Exploring an antibody interface with pea ribosomal protein eL14

The target is large ribosomal subunit protein eL14 from Pisum sativum: MPFKRFVEIGRVALINYGKDYGRLVVIVDVIDQTRALVDAPDMERSPINFKRLSLTDLKIDIKRVPKKKDLIKALEAADVKNKWAKSSWGRKLIVKKTRAALNDFDRFKIMLAKIKRAAGVRQELAKLKKTAA

The starting binder is an antibody Fv: VH: QVQLVQSGAEVKKPGASVKVSCKGSGYKFTYYYMHWVRQAPGQRLEWIGEIFPFSGRTRYNQKFKGRVTLTVDISASTAYMELSSLRSEDTAVYYCAREEFTPGLFDIWGQGTLVTVSS VL: DVVMTQSPLSLPVTPGEPASISCRSSQSLTIFNGYSLLNWYLQKPGQSPQLLIYGGSRRASGVPDRFSGSGSGTDFTLKISRVEAEDVGVYYCMQGVELPYTFGQGTKVEIK

This is the structural model for those sequences.
């Protein structure tokens, strides 16, 4: 099943570079073409470049920029800690074959997330303009 | 300062129960999984189970099947491990440990509680 | 359960000399991005365990750079480039891939 892993709100990811290498995080917002806002129970919510994230198959159901307690509740309900490593094990060999294509997918996924976010913002702006009128 | 402080040493007879406490301080108690690990004399470390204070959800090592119960008192920031039907082979130092969100990273450990089971 | 096997189990060392500890697992600890759910702990005499290495190779905060971890898959190594008196204790590897979490037998490092 191609394209199961998208940069999107609620996507569980692993930081794959730098001082935070190996930290498990959740995308809570898309900031721009190159950056996501990530959070986890044991960190301060912070921006990160999409290229520093390795996406997992796990997505949790959250609103954009959720309260910390709501994020923790969603992570617990989905049992993320116990599932993410197992869901990723069998994919190591597949990742080798598709590694070159992942950079193209990352760029494509960023564009799709940007389109989804922009559509949501336009909907909320239109709603607010109606109530202000 | 983040720390875990455990209750004092216990001496028990076979067949009894023991309840060890672990008080966390200096951090958001409900944001981290709490684990229990034991070490019998001359033996390797052995994982007992975990509890998430936020939800109270537990998971246990099947080796302790029905004999271990993990609980928390959120208002006291304290975790408890109760082990029943004690045997002489349960003699060990029992540790609580805080886990970061990434699995297996036990960054803070309690000082340990010696439980001695003898007739 | 994932079986963790350390060698050697006892490692007497002359101060200032290097030490090397091997850890093997019954199944791969490396996940899709090359990250390994393999951690090393040191238990100094009379103390609780403390985290040394995580992810197979990353030093925990405050750990001297004479400690290094390497390996992937099922084979991992902890190295101490120049052993000091304060490094005495029992070293454990631990897998974080599945419950129950499991530890190696421990390697007791002591000064000759």
């Amino acid at each position: 099943m191609p394209f199961k892993r998208f940069v999107e709100i609620g996507r569980v990811a692993l930081i794959n570079y730098g001082k935070d290498y190996g930290r498990l995080v959740v995308i809570v917002d898309v900031i721009d073409q190159t950056r996501a806002l990530v959070d986890a129970p044991d960190m301060e919510r912070s921006p990160i470049n999409f290229k520093r994230l390795s996406l997992t198959d796990l997505k949790i159901d959250i609103k954009r920029v959720p309260k910390k307690k709501d994020l923790i509740k969603a992570l617990e309900a989905a049992d993320v800690k116990n599932k993410w490593a197992k869901s990723s094990w069998g994919r190591k060999l597949i990742v080798k074959k598709t590694r070159a294509a992942l950079n193209d997918f990352d760029r494509f996924k960023i564009m799709l997330a940007k389109i989804k976010r922009a559509a949501g913002v336009r909907q909320e702006l239109a709603k607010l303009k109606k109530t202000a009128a | 300062q983040v720390q875990l402080v455990q209750s004092g040493a216990e001496v028990k007879k076979p067949g009894a129960s023991v309840k060890v406490s672990c008080k966390g301080s200096g951090y958001k108690f409900t944001y981290y999984y709490m684990h229990w690990v034991r070490q019998a004399p001359g033996q390797r470390l052995e994982w007992i189970g975990e509890i998430f204070p936020f939800s109270g959800r537990t998971r246990y090592n099947q080796k302790f099947k029905g004999r271990v119960t993990l609980t928390v008192d959120i208002s006291a920031s304290t975790a408890y491990m109760e082990l029943s039907s004690l045997r002489s082979e349960d003699t060990a130092v029992y540790y609580c440990a805080r886990e970061e969100f990434t699995p297996g990273l036990f960054d803070i450990w309690g000082q340990g509680t010696l439980v001695t089971v003898s007739s | 359960d994932v079986v963790m096997t350390q060698s050697p189990l006892s490692l007497p060392v002359t101060p200032g000399e290097p030490a090397s500890i091997s850890c093997r697992s019954s199944q791969s600890l490396t996940i899709f991005n090359g990250y390994s759910l393999l951690n090393w702990y040191l238990q100094k005499p009379g103390q609780s365990p403390q985290l040394l290495i995580y992810g197979g190779s990353r030093r925990a905060s405050g750990v001297p750079d004479r400690f290094s971890g390497s390996g992937s898959g099922t084979d991992f190594t902890l190295k101490i480039s120049r052993v000091e008196a304060e490094d005495v204790g029992v070293y454990y590897c631990m897998q974080g891939v599945e419950l129950p979490y499991t530890f190696g037998q421990g390697t007791k490092v002591e000064i000759k």

Binder residues carry H: for the heavy chain or L: for the light, and target residues have no prefix. Numbering is sequential along each chain. All structures and binding effects are computed rather than measured, and may be mistaken.

The heavy chain meets a helical stretch around Ile72 and Glu76, and its third loop, CDR-H3, reaches Leu24, Asp42 and Lys81. The light chain's first loop covers Trp84 and a patch around Tyr21 and Ser54. Each mutant is compared with the parent, the best design so far.

1. Problem: H:Glu100 sits near the like-charged Asp42, and L:Ile31 rests against Trp84 and Trp89. What would you expect from changing H:glutamate 100 to arginine and L:isoleucine 31 to valine? Solution: Expect stronger binding, probably. This mutant becomes the parent. H:Arg100 forms a salt bridge with Asp42 and hydrogen-bonds to its backbone, despite lying near Arg23, while L:Val31 touches Trp84 and Ala85. Turning repulsion into attraction is a plausible reason, though the two substitutions are not separated here.

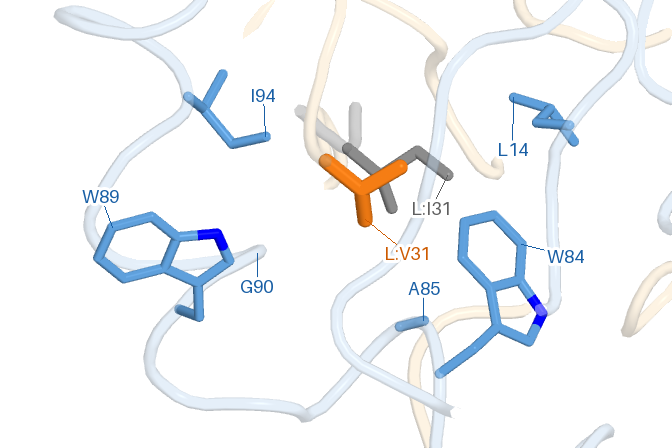
L:isoleucine 31 to valine near Trp84, Ala85 and Trp89, with the old side chain gray, the new one orange and target residues blue. In every panel, a dashed line is a polar contact in that particular model; the text follows the consensus of the predictions, so the two can differ.

2. Problem: H:Tyr33 hydrogen-bonds to Glu76 and leans on Lys81, while H:Thr102 bonds to the Gly22 backbone. Would H:tyrosine 33 to lysine plus H:threonine 102 to isoleucine make binding worse or better? Solution: Neither, by prediction, so the parent stays. H:Lys33 only grazes Glu76 and Lys81, and H:Ile102 settles against Gly22, Leu24 and Trp84. New nonpolar contact may offset the lost hydrogen bonds.

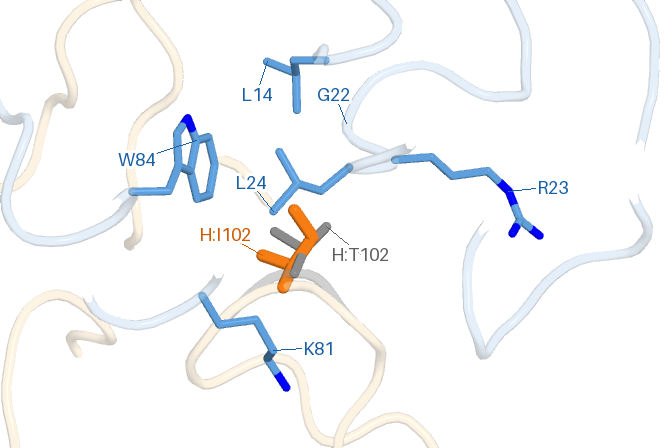
H:threonine 102 to isoleucine beside Gly22, Leu24 and Trp84.

3. Problem: L:Glu98, in CDR-L3, has no lasting contact with the target. Does L:glutamate 98 to glutamine leave binding better or worse? Solution: Worse in the model, and the parent is kept. Glutamine finds no steady partner either, so direct contacts do not explain the result. Longer-range attraction to this lysine- and arginine-rich target might matter.

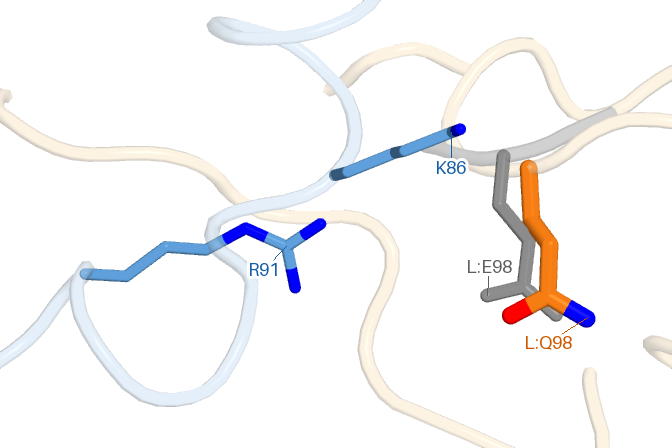
L:glutamate 98 to glutamine, shown with Lys86 and Arg91.

4. Problem: H:Phe101 nestles among Leu24, Pro41, Leu75, Val80 and Lys81. Does binding survive H:phenylalanine 101 to tryptophan intact? Solution: No, it is predicted to weaken, and phenylalanine stays. Tryptophan keeps the backbone hydrogen bond to Asp42 but loses Leu24 and Val80. The larger ring probably fits this mostly nonpolar pocket less well.

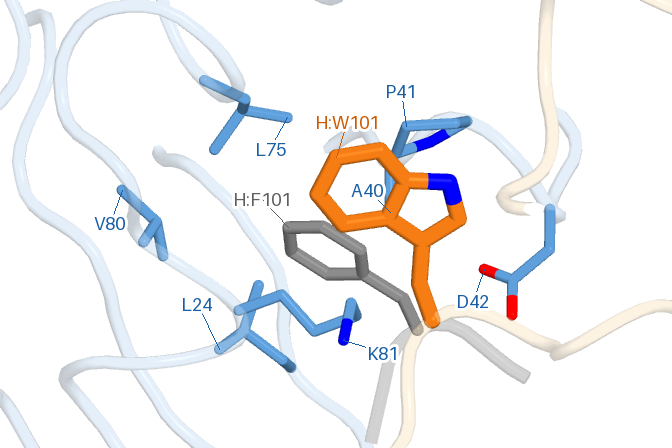
H:phenylalanine 101 to tryptophan among Leu24, Pro41, Leu75 and Val80.

5. Problem: H:Tyr33 still engages Glu76 and Lys81. Does a mutant with H:tyrosine 33 to threonine retain less affinity than the parent? Solution: No, it is predicted to hold slightly more, and it becomes the parent. Threonine gives up the Glu76 bond and merely brushes Lys81, while the H:Arg100 backbone gains a hydrogen bond to Lys81. Removing the ring may let CDR-H3 settle, although that bond also appears in mutant 2 without a net gain.

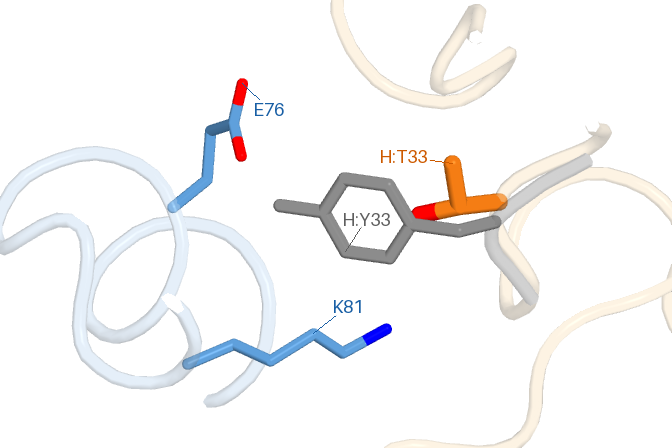
H:tyrosine 33 to threonine near Glu76 and Lys81.

6. Problem: H:Tyr32 lies against Asp42, and H:Glu99 forms a salt bridge with Lys81. How do H:tyrosine 32 to asparagine and H:glutamate 99 to aspartate change binding? Solution: They sharply erode predicted binding and are dropped. H:Asn32 hydrogen-bonds to Asp42 and H:Asp99 keeps the salt bridge, but H:Arg100 loses its packing against Asp42 and its bond to that backbone. The shorter side chains may pull the loops out of position, though neither can be blamed alone.

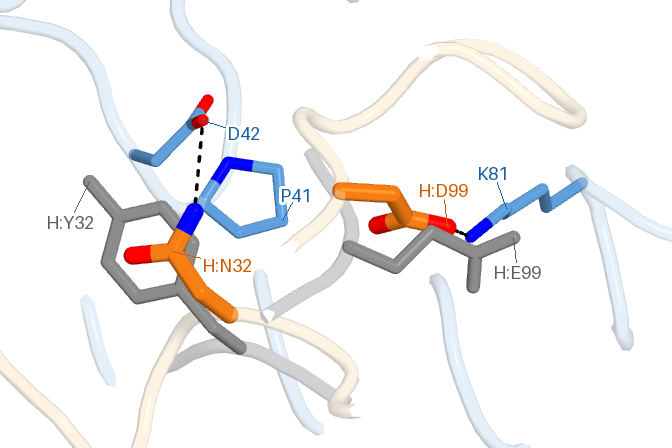
H:tyrosine 32 to asparagine and H:glutamate 99 to aspartate, with Pro41, Asp42 and Lys81.

7. Problem: H:Phe101 occupies the same pocket now that the parent carries H:Thr33. What would you expect from H:phenylalanine 101 to tryptophan here? Solution: Expect weaker binding, likely, so the parent stands. Tryptophan reaches Leu24 this time but again misses Val80, and neighboring H:Thr102 loses its bond to Gly22. The same outcome in both backgrounds suggests a limit on ring size or shape.

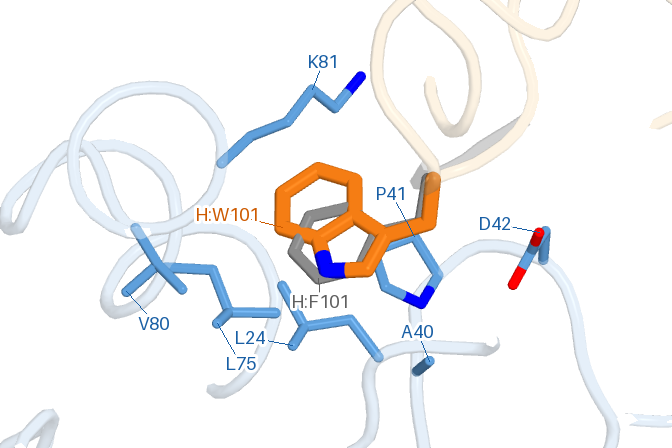
H:phenylalanine 101 to tryptophan, with Leu24, Asp42, Val80 and Lys81.

8. Problem: H:Arg57 pairs with Glu76, and L:Val31 touches Trp84 and Ser88. Would H:arginine 57 to serine with L:valine 31 to isoleucine make binding worse or better? Solution: Neither, as modelled, and the parent is unchanged. Serine hardly reaches Glu76, while isoleucine contacts Trp84 and Ala85. Unless the effects cancel, that salt bridge seems dispensable and either branched side chain suits Trp84.

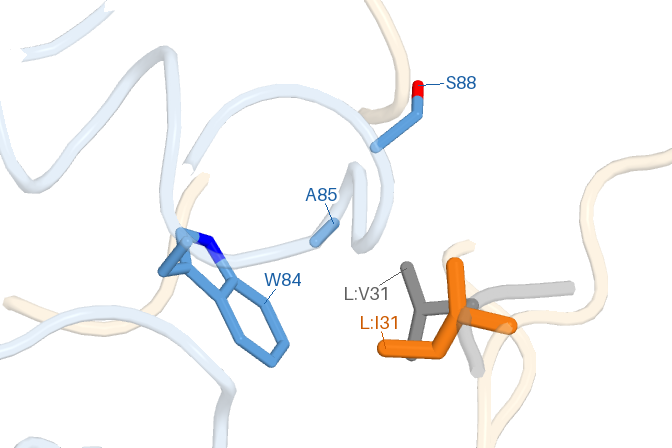
L:valine 31 to isoleucine beside Trp84, Ala85 and Ser88.

9. Problem: L:Ser28 skims Ser88, while L:Tyr35 spans Leu14, Tyr21, Gly22 and Trp84. Do L:serine 28 to threonine and L:tyrosine 35 to lysine leave binding better or worse? Solution: Worse, the prediction says, and neither is kept. L:Thr28 meets Arg91, and L:Lys35 retains the tyrosine's partners except Trp84. A flexible, charged chain may cover this patch less well than a ring, but the threonine could also contribute.

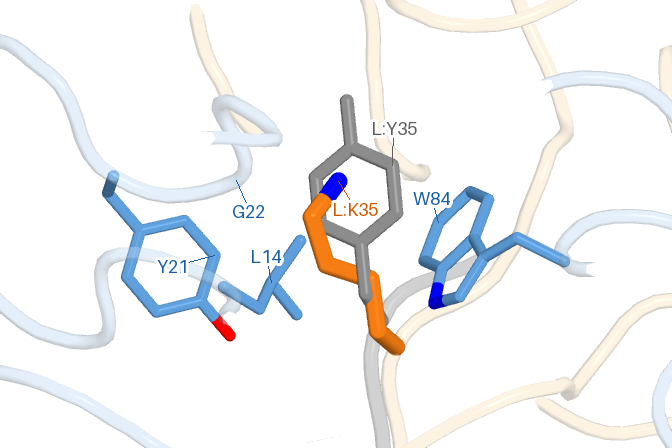
L:tyrosine 35 to lysine among Leu14, Tyr21, Gly22 and Trp84.

10. Problem: H:Arg100 holds Asp42, and the framework residue L:Tyr54 lightly touches Lys19 and Tyr21. Does a mutant with H:arginine 100 to lysine and L:tyrosine 54 to glutamate retain less affinity? Solution: No, its computed affinity is about the same, and the parent stays. Lysine preserves the Asp42 salt bridge without the bond to that backbone, and L:Glu54 pairs with Arg23. Either positive side chain may serve, or the new pair may mask a loss.

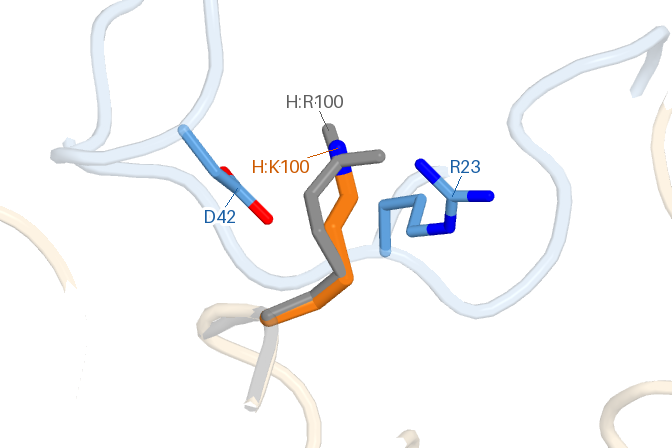
H:arginine 100 to lysine near Arg23 and Asp42, with the old binder overlaid on the new pose.

11. Problem: L:Thr30 just reaches Ser88, and L:Phe32 lies against Arg5, Leu55, Thr56 and Trp84. How do L:threonine 30 to asparagine and L:phenylalanine 32 to glutamine change binding? Solution: They slightly boost predicted binding, giving a new parent. L:Asn30 has no stable contact. L:Gln32 keeps Thr56 and Trp84 and hydrogen-bonds to Arg5, to the Asp57 backbone and, through its own backbone, to Ser87. An amide plausibly suits this polar rim, though the gain belongs to the pair.

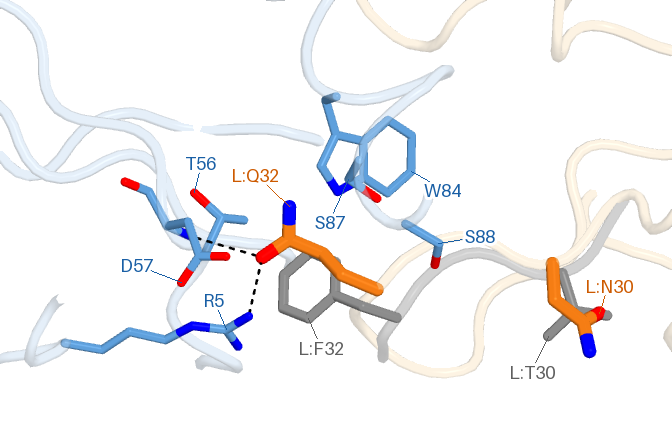
L:phenylalanine 32 to glutamine and L:threonine 30 to asparagine near Arg5, Asp57 and Ser87, with the old binder overlaid on the new pose.

12. Problem: H:Pro103 presses against Lys81, Trp84 and Ala85, and L:Gly96 grazes Ala85. Does binding survive H:proline 103 to glutamate and L:glycine 96 to methionine intact? Solution: No, it weakens greatly in the model, and both are discarded. H:Glu103 leaves the helix to pair with Arg23, close to the like-charged Asp42, and H:Arg100 loses part of its hold on Asp42. L:Met96 still only grazes Ala85. Lost loop rigidity, repulsion and added bulk could all play a part.

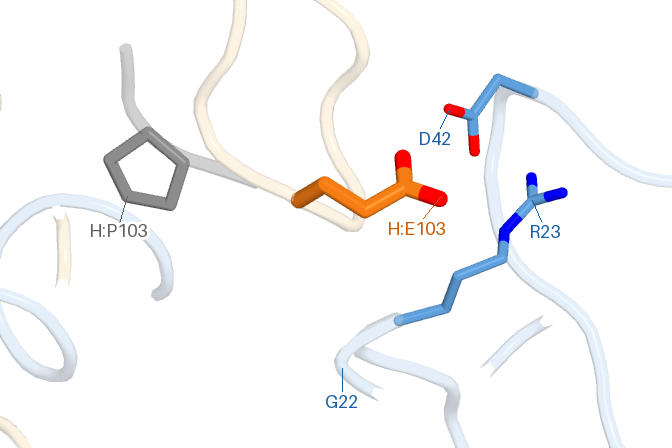
H:proline 103 to glutamate near Gly22, Arg23 and Asp42, with the old binder overlaid on the new pose.

13. Problem: H:Ser55 hydrogen-bonds to Glu76. What would you expect from H:serine 55 to methionine? Solution: Expect roughly unchanged binding, so serine stays. Methionine rests against Glu76 without the hydrogen bond, which perhaps adds little because water can satisfy the same groups.

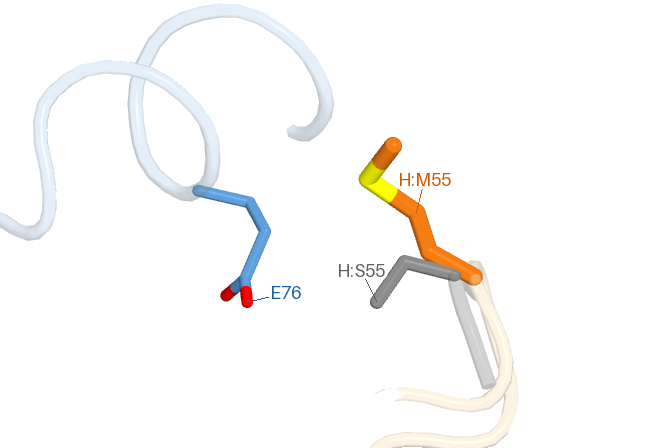
H:serine 55 to methionine beside Glu76.

14. Problem: H:Arg57 forms salt bridges with Glu76 and Asp79. Would H:arginine 57 to lysine make binding worse or better? Solution: Neither is predicted, and the parent remains. Lysine makes only glancing contact with Glu76 and loses the bridges. Together with mutant 8, this suggests they contribute little.

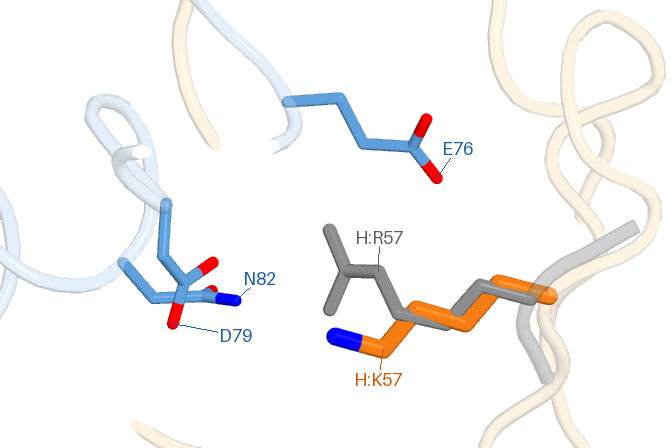
H:arginine 57 to lysine near Glu76, Asp79 and Asn82.

15. Problem: H:Tyr31 sits against Pro41, Lys68 and Ile72. Does H:tyrosine 31 to phenylalanine leave binding better or worse? Solution: Neither; modelled binding looks about equal, and tyrosine is kept. Phenylalanine touches the same residues, so the hydroxyl appears unnecessary.

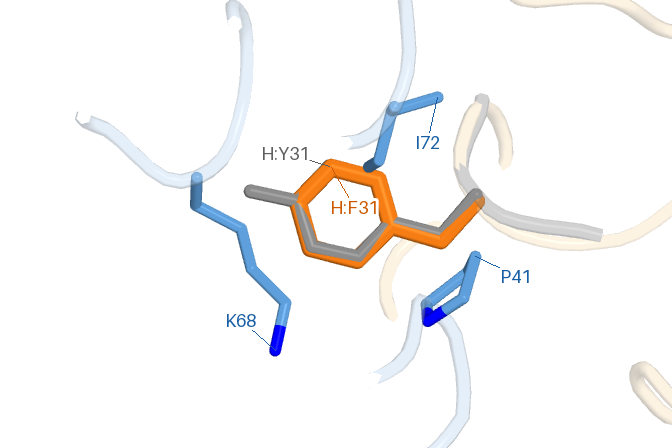
H:tyrosine 31 to phenylalanine beside Pro41, Lys68 and Ile72.

The best design overall is mutant 11: VH: QVQLVQSGAEVKKPGASVKVSCKGSGYKFTYYTMHWVRQAPGQRLEWIGEIFPFSGRTRYNQKFKGRVTLTVDISASTAYMELSSLRSEDTAVYYCARERFTPGLFDIWGQGTLVTVSS VL: DVVMTQSPLSLPVTPGEPASISCRSSQSLNVQNGYSLLNWYLQKPGQSPQLLIYGGSRRASGVPDRFSGSGSGTDFTLKISRVEAEDVGVYYCMQGVELPYTFGQGTKVEIK

It differs from the start at H:Thr33, H:Arg100, L:Asn30, L:Val31 and L:Gln32. Its predicted binding is far better than the start's, and its interface is modelled with confidence.

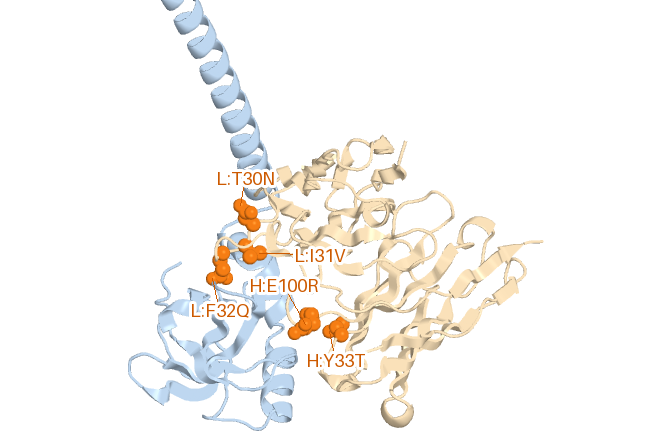
The final complex, with the target pale blue, the binder pale orange and the side chains that differ from the start as orange spheres.

What does eL14 want from a binder? The predictions favor an interface built on CDR-H3: a positive side chain at H:100 facing Asp42, and phenylalanine at H:101 in the pocket lined by Leu24, Leu75 and Val80. They also favor keeping H:Tyr32 beside Asp42, H:Glu99 at Lys81 and H:Pro103 against Trp84, with a slight preference for threonine over tyrosine at H:33. On the light chain, they favor valine or isoleucine at L:31 and tyrosine at L:35 around Trp84, and glutamine at L:32 on the polar rim. Apart from H:33 and H:101, these preferences rest on paired substitutions.

The predictions tolerate the changes tried at H:31, H:55 and H:57, even where a hydrogen bond or salt bridge disappears. They disfavor enlarging H:Phe101 to tryptophan, neutralizing L:Glu98, shortening H:Tyr32 and H:Glu99 together, and the pairs that put a charge in place of H:Pro103 or L:Tyr35.